The starting design is a nanobody modelled against a RelE/ParE family toxin from a type II toxin-antitoxin system of Cyanophyceae. All structures, and all gains, losses and ties reported here, are computed rather than measured.

Target sequence: MIKSFRCKDTEKLYNRVFVKKFSGLERSALKRLRILDSADTLEALANLPSNRLERLKGDRMGQYSIRINDQFRICFLWDDSPYDVEIVDYH

Starting nanobody: QVQLVESGGGLVQAGGSLRLSCAASGSISSFVEMGWYRQAPGKQRELVAAILGEAEPNYADSVKGRFTLSRDNAKNTVYLQMNSLKPEDTAVYYCNVIKSRTYWGQGTQVTVSS

Predicted starting complex, target first:
């Protein structure tokens, strides 16, 4: 169960509010957000290959990510639940 | 359910080295992630180094090049080799593993004197 969002735009999309920078991404992002929201364990996220679960580096050290598509990922922290969730353009 | 026992902490002069060990009850090959966190007085606990599955170890920028995370599956032990220690590295170091749940060790004190 997602505990918190890092940015308002991600929270808006999660609540099905239009966000210009995510235009066209809504269906795939909501699908991946629901997978994240329903995960009981980090192991469950790791065991779904389409998630492509990763630890992040540099400025995002301490975070994980799961894939939406080739351009966008969901970044988050994990403490028995995902928190500070953010959709990020990953180029 | 999973017990973690850290060892190898202590007092060391700046520029010195320490090797932290974390012995796990049970096979470490079954864990999703293994790593080390540290907490200095008055600061938040921060990730130092972690191995997610079979990926390369991930390091905090402040320790990169000085610390090396490794594991010995036969001994069910995770190591943190800490070289070129600085006073800023002074903290309680916690072993952390993730399986179905997150497990923490009791912590081991590392003190680096100038």
């Amino acid at each position: 169960m997602i505990k918190s969002f890092r940015c308002k735009d991600t929270e808006k999309l999660y609540n099905r509010v239009f966000v210009k920078k995510f235009s066209g991404l809504e269906r795939s992002a909501l699908k991946r957000l629901r997978i994240l929201d329903s995960a009981d364990t980090l192991e469950a996220l790791a065991n779904l290959p389409s998630n492509r679960l990763e630890r992040l580096k540099g400025d995002r050290m301490g975070q994980y990510s799961i894939r939406i598509n080739d351009q966008f990922r969901i970044c988050f922290l994990w403490d028995d639940s995902p928190y500070d969730v953010e959709i990020v353009d990953y180029h | 359910q999973v017990q973690l026992v850290e060892s190898g902490g202590g007092l060391v002069q700046a520029g010195g080295s320490l090797r932290l060990s974390c012995a796990a009850s049970g096979s470490i090959s079954s864990f999703v992630e293994m790593g080390w966190y540290r907490q200095a007085p008055g600061k938040q606990r921060e990730l130092v180094a972690a191995i997610l599955g079979e990926a390369e170890p991930n390091y905090a920028d402040s320790v990169k090049g000085r610390f090396t995370l490794s594991r010995d599956n036969a001994k069910n032990t995770v190591y943190l080799q800490m070289n070129s220690l600085k006073p800023e590295d002074t903290a309680v170091y916690y072993c952390n593993v993730i399986k179905s749940r997150t497990y923490w060790g009791q912590g081991t004190q590392v003190t680096v004197s100038s």

Residues are numbered sequentially along each chain, not by an antibody scheme. The nanobody's Val32 (CDR1) and Ile98 (CDR3) rest on a target helix at Leu42. Its Glu33, Tyr37, Leu47 and Asn58 gather around the target's loop residue Arg55, while its Leu52 (CDR2) lies along the same loop. Each candidate mutates the nanobody and is compared with the parent, the best design up to that point.

## Candidate 1: V32I + G53L

Val32 packs against the target's Leu42 and Glu43, while Gly53 in CDR2 has no stable contact. The predicted affinity is essentially unaltered, and the parent stays. Both larger side chains reach the target's Ala46, but the added contact brings no evident benefit.

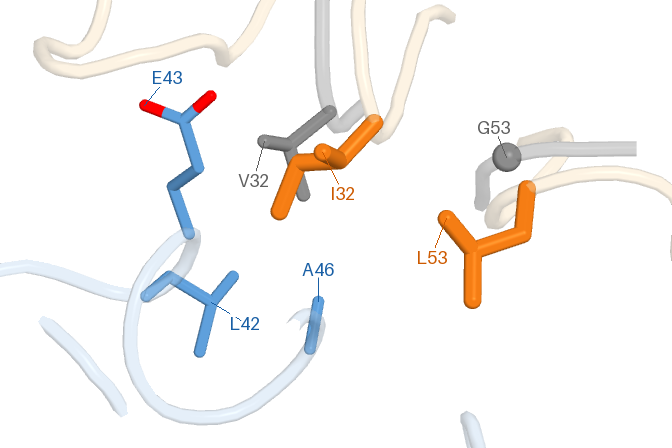
V32I + G53L near the target's Leu42, Glu43 and Ala46, with old side chains gray, new ones orange and target residues blue. These views use one predicted model apiece and draw its polar contacts as dashes; a bond that most other predictions lack is treated as absent in the text.

## Candidate 2: Y59I + S100L

Tyr59 in CDR2 grazes the target's Met61, and Ser100 in CDR3 grazes its Thr41 and Glu43. Against the parent, this variant loses on predicted affinity. It has no reliable pose, and such light original contacts do not explain the loss.

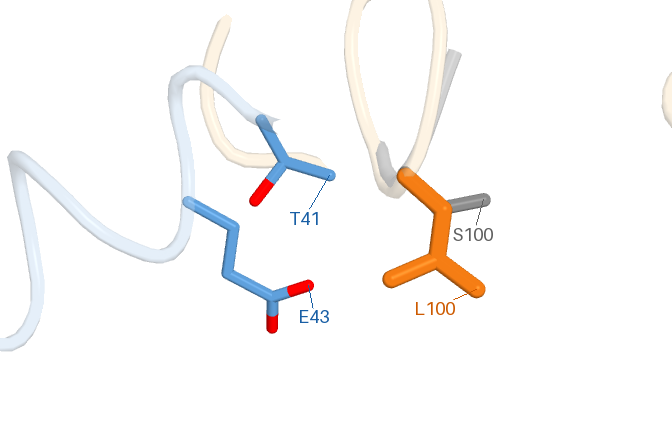
S100L beside the target's Thr41 and Glu43.

## Candidate 3: L52F + T102V

Leu52 packs on the target's Leu53 and Glu54, while Thr102 in CDR3 lightly touches its Trp78 and Asp80. The pair is expected to weaken the complex greatly, and no dependable pose emerges. A rigid ring may fit the loop poorly, though valine also removes a hydroxyl near Asp80.

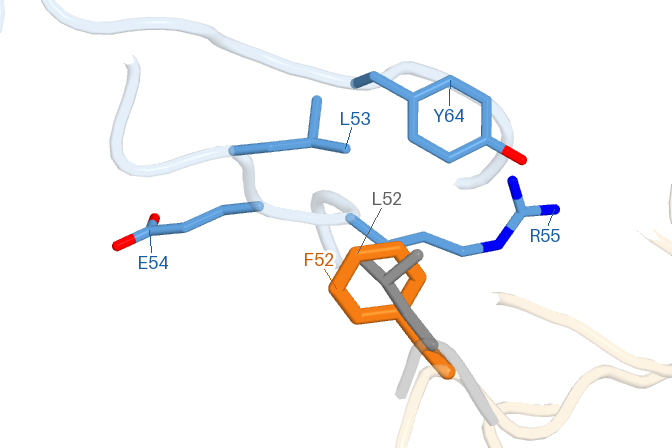
L52F with the target's Leu53, Glu54, Arg55 and Tyr64.

## Candidate 4: E33D + N58Y

Glu33 in CDR1 forms a salt bridge with the target's Arg55 and a hydrogen bond to its Tyr64. Asn58 in CDR2 packs on the target's Arg55 and Met61 and hydrogen-bonds to its Leu56 backbone. These mutations sharply weaken the modelled interaction, leaving the pose uncertain. Aspartate keeps the charge but may be too short to reach both partners, and tyrosine may crowd the loop.

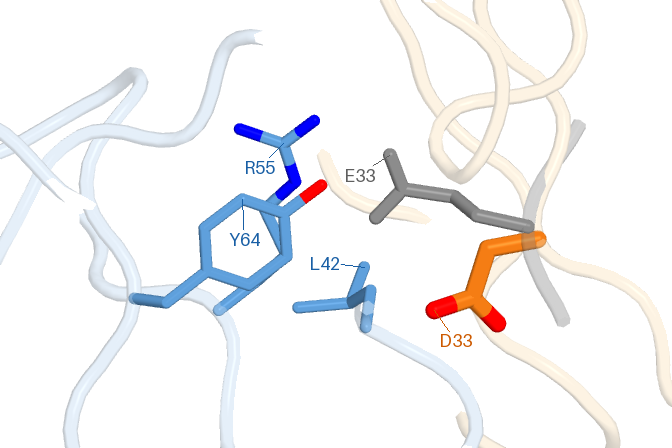
E33D laid onto the parent's pose, with the target's Leu42, Arg55 and Tyr64.

## Candidate 5: Y59E + K99Q

Tyr59 only brushes the target's Met61, as Lys99 in CDR3 does its Glu43. Predicted affinity is severely compromised, with no trustworthy pose. The contacts offer little explanation, although both changes make the nanobody more negative, which could matter near the target's acidic residues.

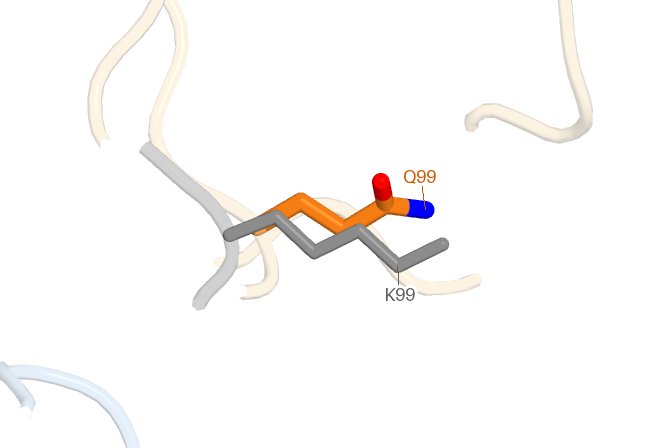
K99Q laid onto the parent's pose, with no target residue close enough to be drawn.

## Candidate 6: L52F + K99N

Leu52 lies against the target's Leu53 and Glu54, and Lys99 sits at the fringe by its Glu43. The variant falls far behind the parent in computed affinity and cannot be placed confidently. Two large losses now share L52F, casting suspicion on the ring without isolating it.

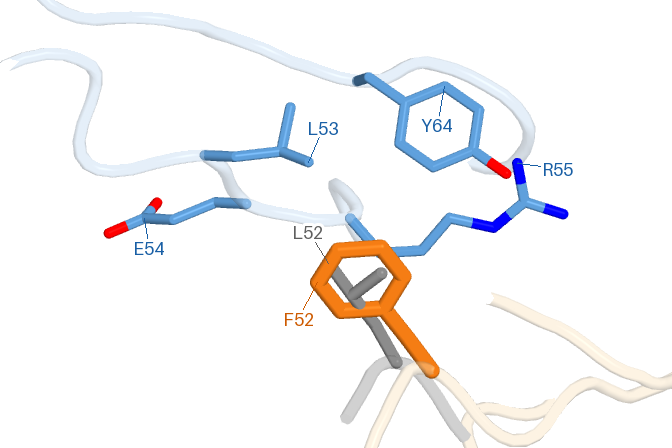
L52F among the target's Leu53, Glu54, Arg55 and Tyr64.

## Candidate 7: E33T + R101K

Glu33 engages the target's Arg55 and Tyr64, whereas Arg101 in CDR3 just skims its Asp80. A much weaker complex is expected, and the pose is unresolved. Since lysine preserves the charge at 101, the likelier cause is threonine, which has neither glutamate's charge nor its reach.

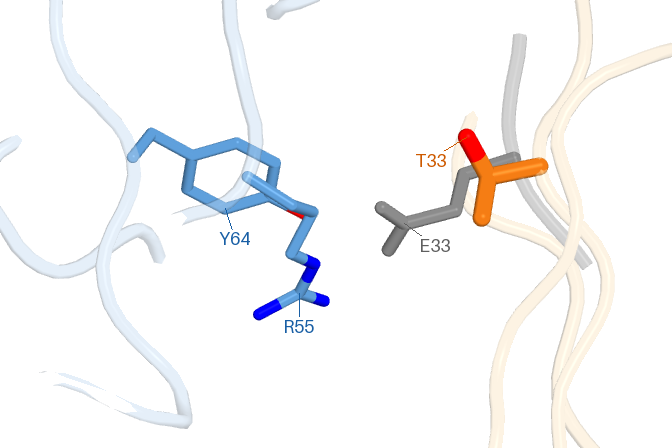
E33T laid onto the parent's pose, with the target's Arg55 and Tyr64.

## Candidate 8: A55R + N58V

Ala55 in CDR2 makes no lasting contact, while Asn58 touches the target's Arg55, Met61 and Leu56 backbone. The pair strengthens the predicted interaction and becomes the parent.

The nanobody's new Arg55 hydrogen-bonds to the backbone of the target's Leu53. Val58 gives up asparagine's hydrogen bond but packs on the target's Arg55, Lys57 and Met61, and Glu33 now packs on that arginine too. Valine plausibly suits methionine and the hydrocarbon stems of the basic residues, though either mutation could supply the gain.

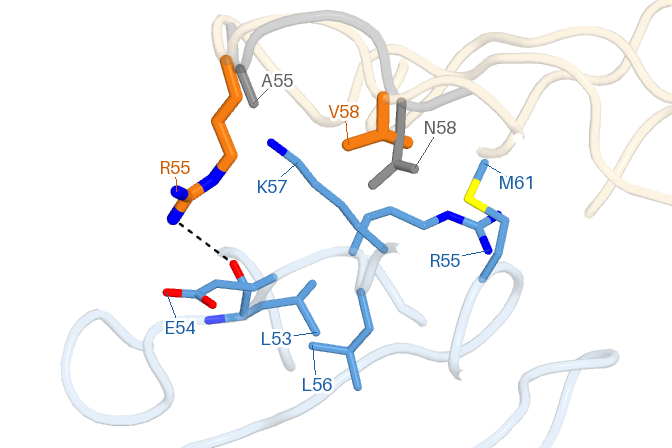
A55R + N58V along the target's loop from Leu53 to Lys57, and Met61.

## Candidate 9: G53L + E54K

Neither Gly53 nor Glu54 in CDR2 holds a steady contact. Predicted affinity improves, and both mutations are carried forward. The nanobody's Leu53 packs on the target's Ala46, its Leu52 gains contact with the target's Arg55, and Lys54 remains free. G53L was part of a tie earlier, so the charge reversal or the altered CDR2 context may contribute.

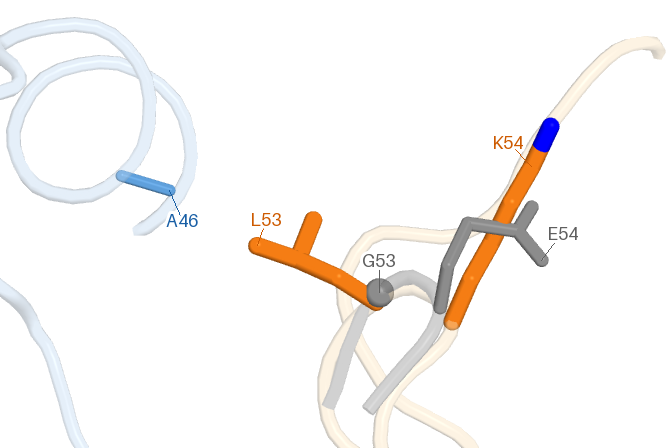
G53L + E54K with the target's Ala46.

## Candidate 10: V32I + T102E

Val32 rests on the target's Leu42 and Glu43, and in this parent Thr102 hydrogen-bonds to its Asp80 through both backbone and side chain. The variant loses heavily to the parent on predicted affinity. Ile32 adds contact with the target's Ala46, but Glu102 makes no stable contact. As V32I appeared tolerated before, repulsion between Glu102 and Asp80 is the more plausible cause.

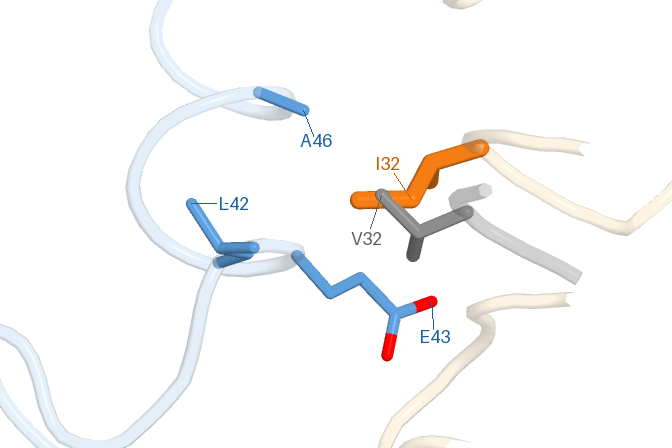
V32I against the target's Leu42, Glu43 and Ala46.

## Candidate 11: M34V + T102S

Met34 in CDR1 has no steady target contact, while Thr102 holds its hydrogen bonds to the target's Asp80. These mutations are expected to strengthen the complex, and they pass into the parent. Val34 stays out of contact and Ser102 only grazes Asp80, so the contacts do not explain the gain. Those hydrogen bonds appear dispensable.

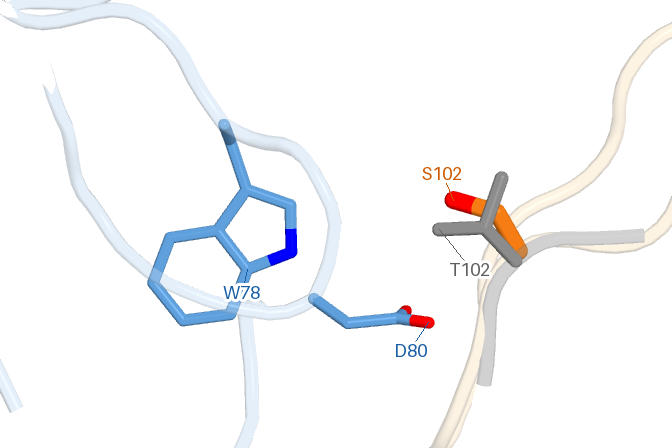
T102S near the target's Trp78 and Asp80.

## Candidate 12: E33G + L52V

Glu33 binds the target's Arg55 and Tyr64, and Leu52 covers its Leu53, Glu54 and Arg55. The modelled interaction becomes far weaker, with no convincing pose. Glycine removes the salt bridge and valine shortens the side chain lying on the loop, and either might suffice.

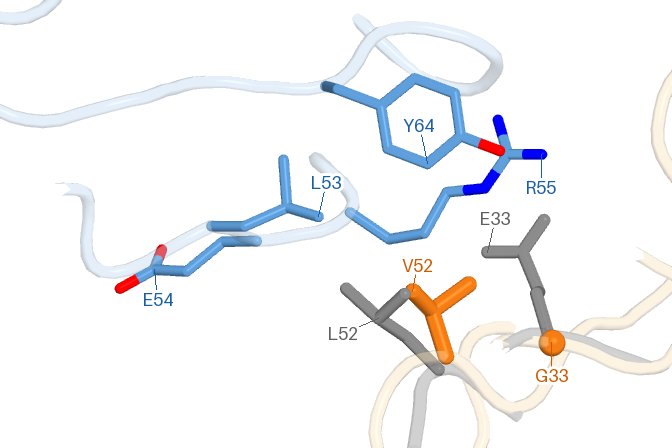
E33G + L52V laid onto the parent's pose, with the target's Leu53, Glu54, Arg55 and Tyr64.

## Candidate 13: V32L + V58D

Val32 contacts the target's Leu42 and Glu43, and Val58 its Arg55, Lys57 and Met61. Computed affinity is badly compromised. Asp58 forms a salt bridge with Lys57 but loses valine's packing, and Leu32 trades Glu43 for Ala46. The nanobody's Glu33, Leu53 and Ala60 also lose packing on the target's Arg55, Ala46 and Met61, respectively. One new ion pair apparently cannot repay so much lost fit.

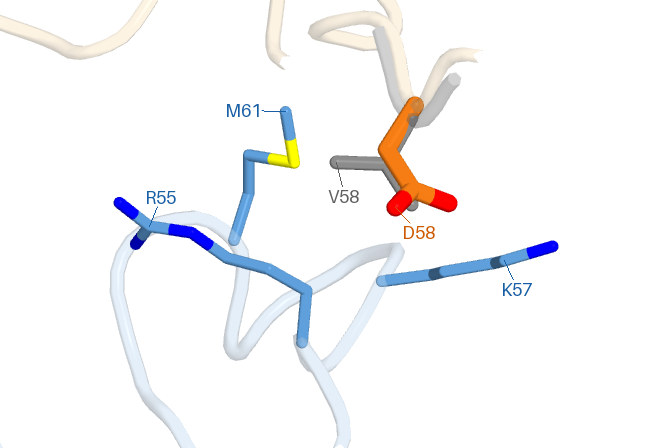
V58D with the target's Arg55, Lys57 and Met61.

## Candidate 14: K99V + S100Q

Lys99 and Ser100 lightly touch the target's Glu43, and Ser100 also its Thr41. The variant roughly ties with the parent on predicted affinity and is not kept. Val99 grazes Glu43, Gln100 grazes Thr41, and the nanobody's Leu53 loses contact with the target's Ala46. These positions seem peripheral, and lost charge at 99 is a doubtful explanation for the earlier losses.

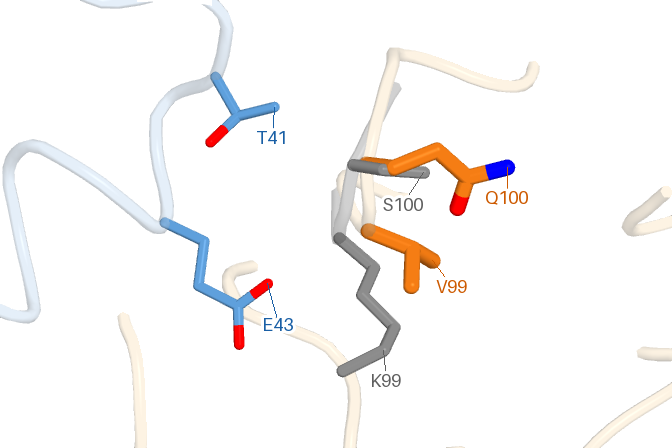
K99V + S100Q beside the target's Thr41 and Glu43.

## Candidate 15: E33A + S100N

Glu33 pairs with the target's Arg55 and Tyr64, while Ser100 borders its Thr41 and Glu43. The complex is expected to be much weaker, and no secure pose is found. Position 100 has just accepted a similar amide, which points to the loss of Glu33's carboxylate.

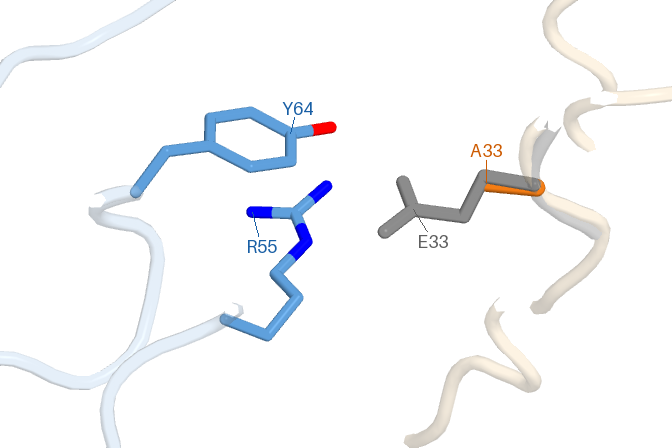
E33A laid onto the parent's pose, with the target's Arg55 and Tyr64.

## Candidate 16: V32I + I98Y

Val32 and Ile98 both pack on the target's Leu42, and Val32 also on its Glu43. The pair strengthens the predicted interaction and is adopted.

Ile32 keeps the same partners. Tyr98 packs on Leu42 and Glu43 and hydrogen-bonds to the Leu42 backbone and the target's Trp78, while Leu52 gains contact with the target's Tyr64. V32I accompanied no earlier gain, so tyrosine, combining a broad ring with a hydroxyl, is the likelier contributor.

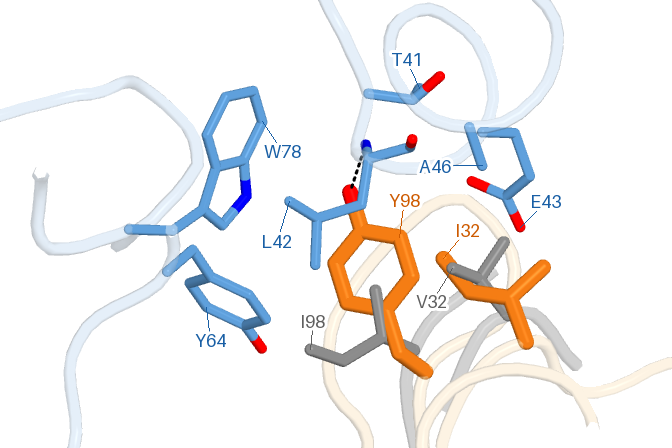
V32I + I98Y with the target's Leu42, Glu43, Ala46 and Trp78.

## Candidate 17: R55D + Y98F

The nanobody's Arg55 hydrogen-bonds to the target's Leu53 backbone, and Tyr98 to its Leu42 backbone and Trp78. Predicted affinity drops steeply, the pose becomes unreliable, and the parent stands. Phenylalanine lacks the hydroxyl, while aspartate replaces a hydrogen-bond donor with negative charge near the target's Glu54. The two effects cannot be separated.

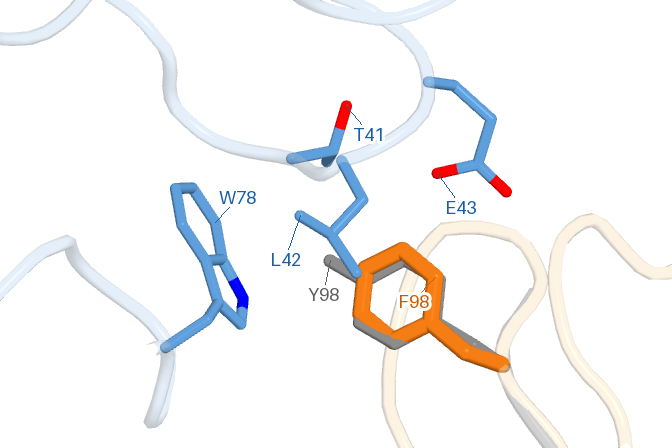
Y98F laid onto the parent's pose, with the target's Thr41, Leu42, Glu43 and Trp78.

## What the target favors

The best design is candidate 16, which carries V32I + M34V + G53L + E54K + A55R + N58V + I98Y + T102S. It has a confidently modelled interface and far better predicted affinity than the start.

Final nanobody: QVQLVESGGGLVQAGGSLRLSCAASGSISSFIEVGWYRQAPGKQRELVAAILLKREPVYADSVKGRFTLSRDNAKNTVYLQMNSLKPEDTAVYYCNVYKSRSYWGQGTQVTVSS

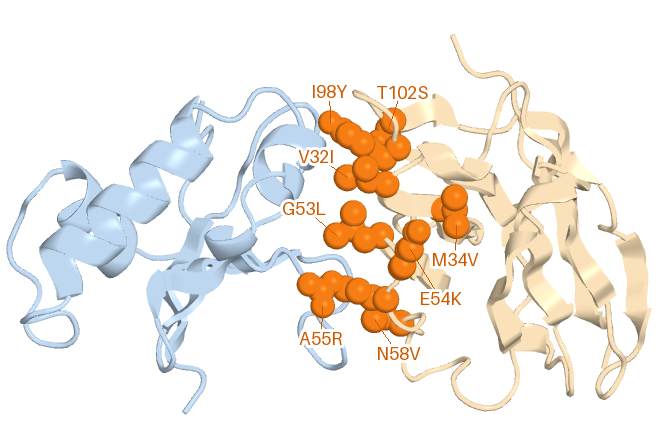
The final complex, with the target pale blue, the nanobody pale orange and side chains that differ from the start as orange spheres.

Because mutations came in pairs, individual preferences remain inferences. The predictions favor an interface centered on the target's Arg55, held by the nanobody's Glu33 and Tyr37 and surrounded by aliphatic side chains at 47, 52 and 58. They also favor arginine at nanobody position 55, bonding to the target's loop backbone. At the target's helix, they favor valine or isoleucine at 32 and tyrosine at 98, which links Leu42 to Trp78.

They disfavor replacing Glu33, even with aspartate, exchanging Leu52 for phenylalanine or valine, and placing acidic residues at nanobody positions 55, 58 or 102. Both candidates that replace Tyr59 also fare worse, for unclear reasons, whereas positions 99 and 100 accept some variation.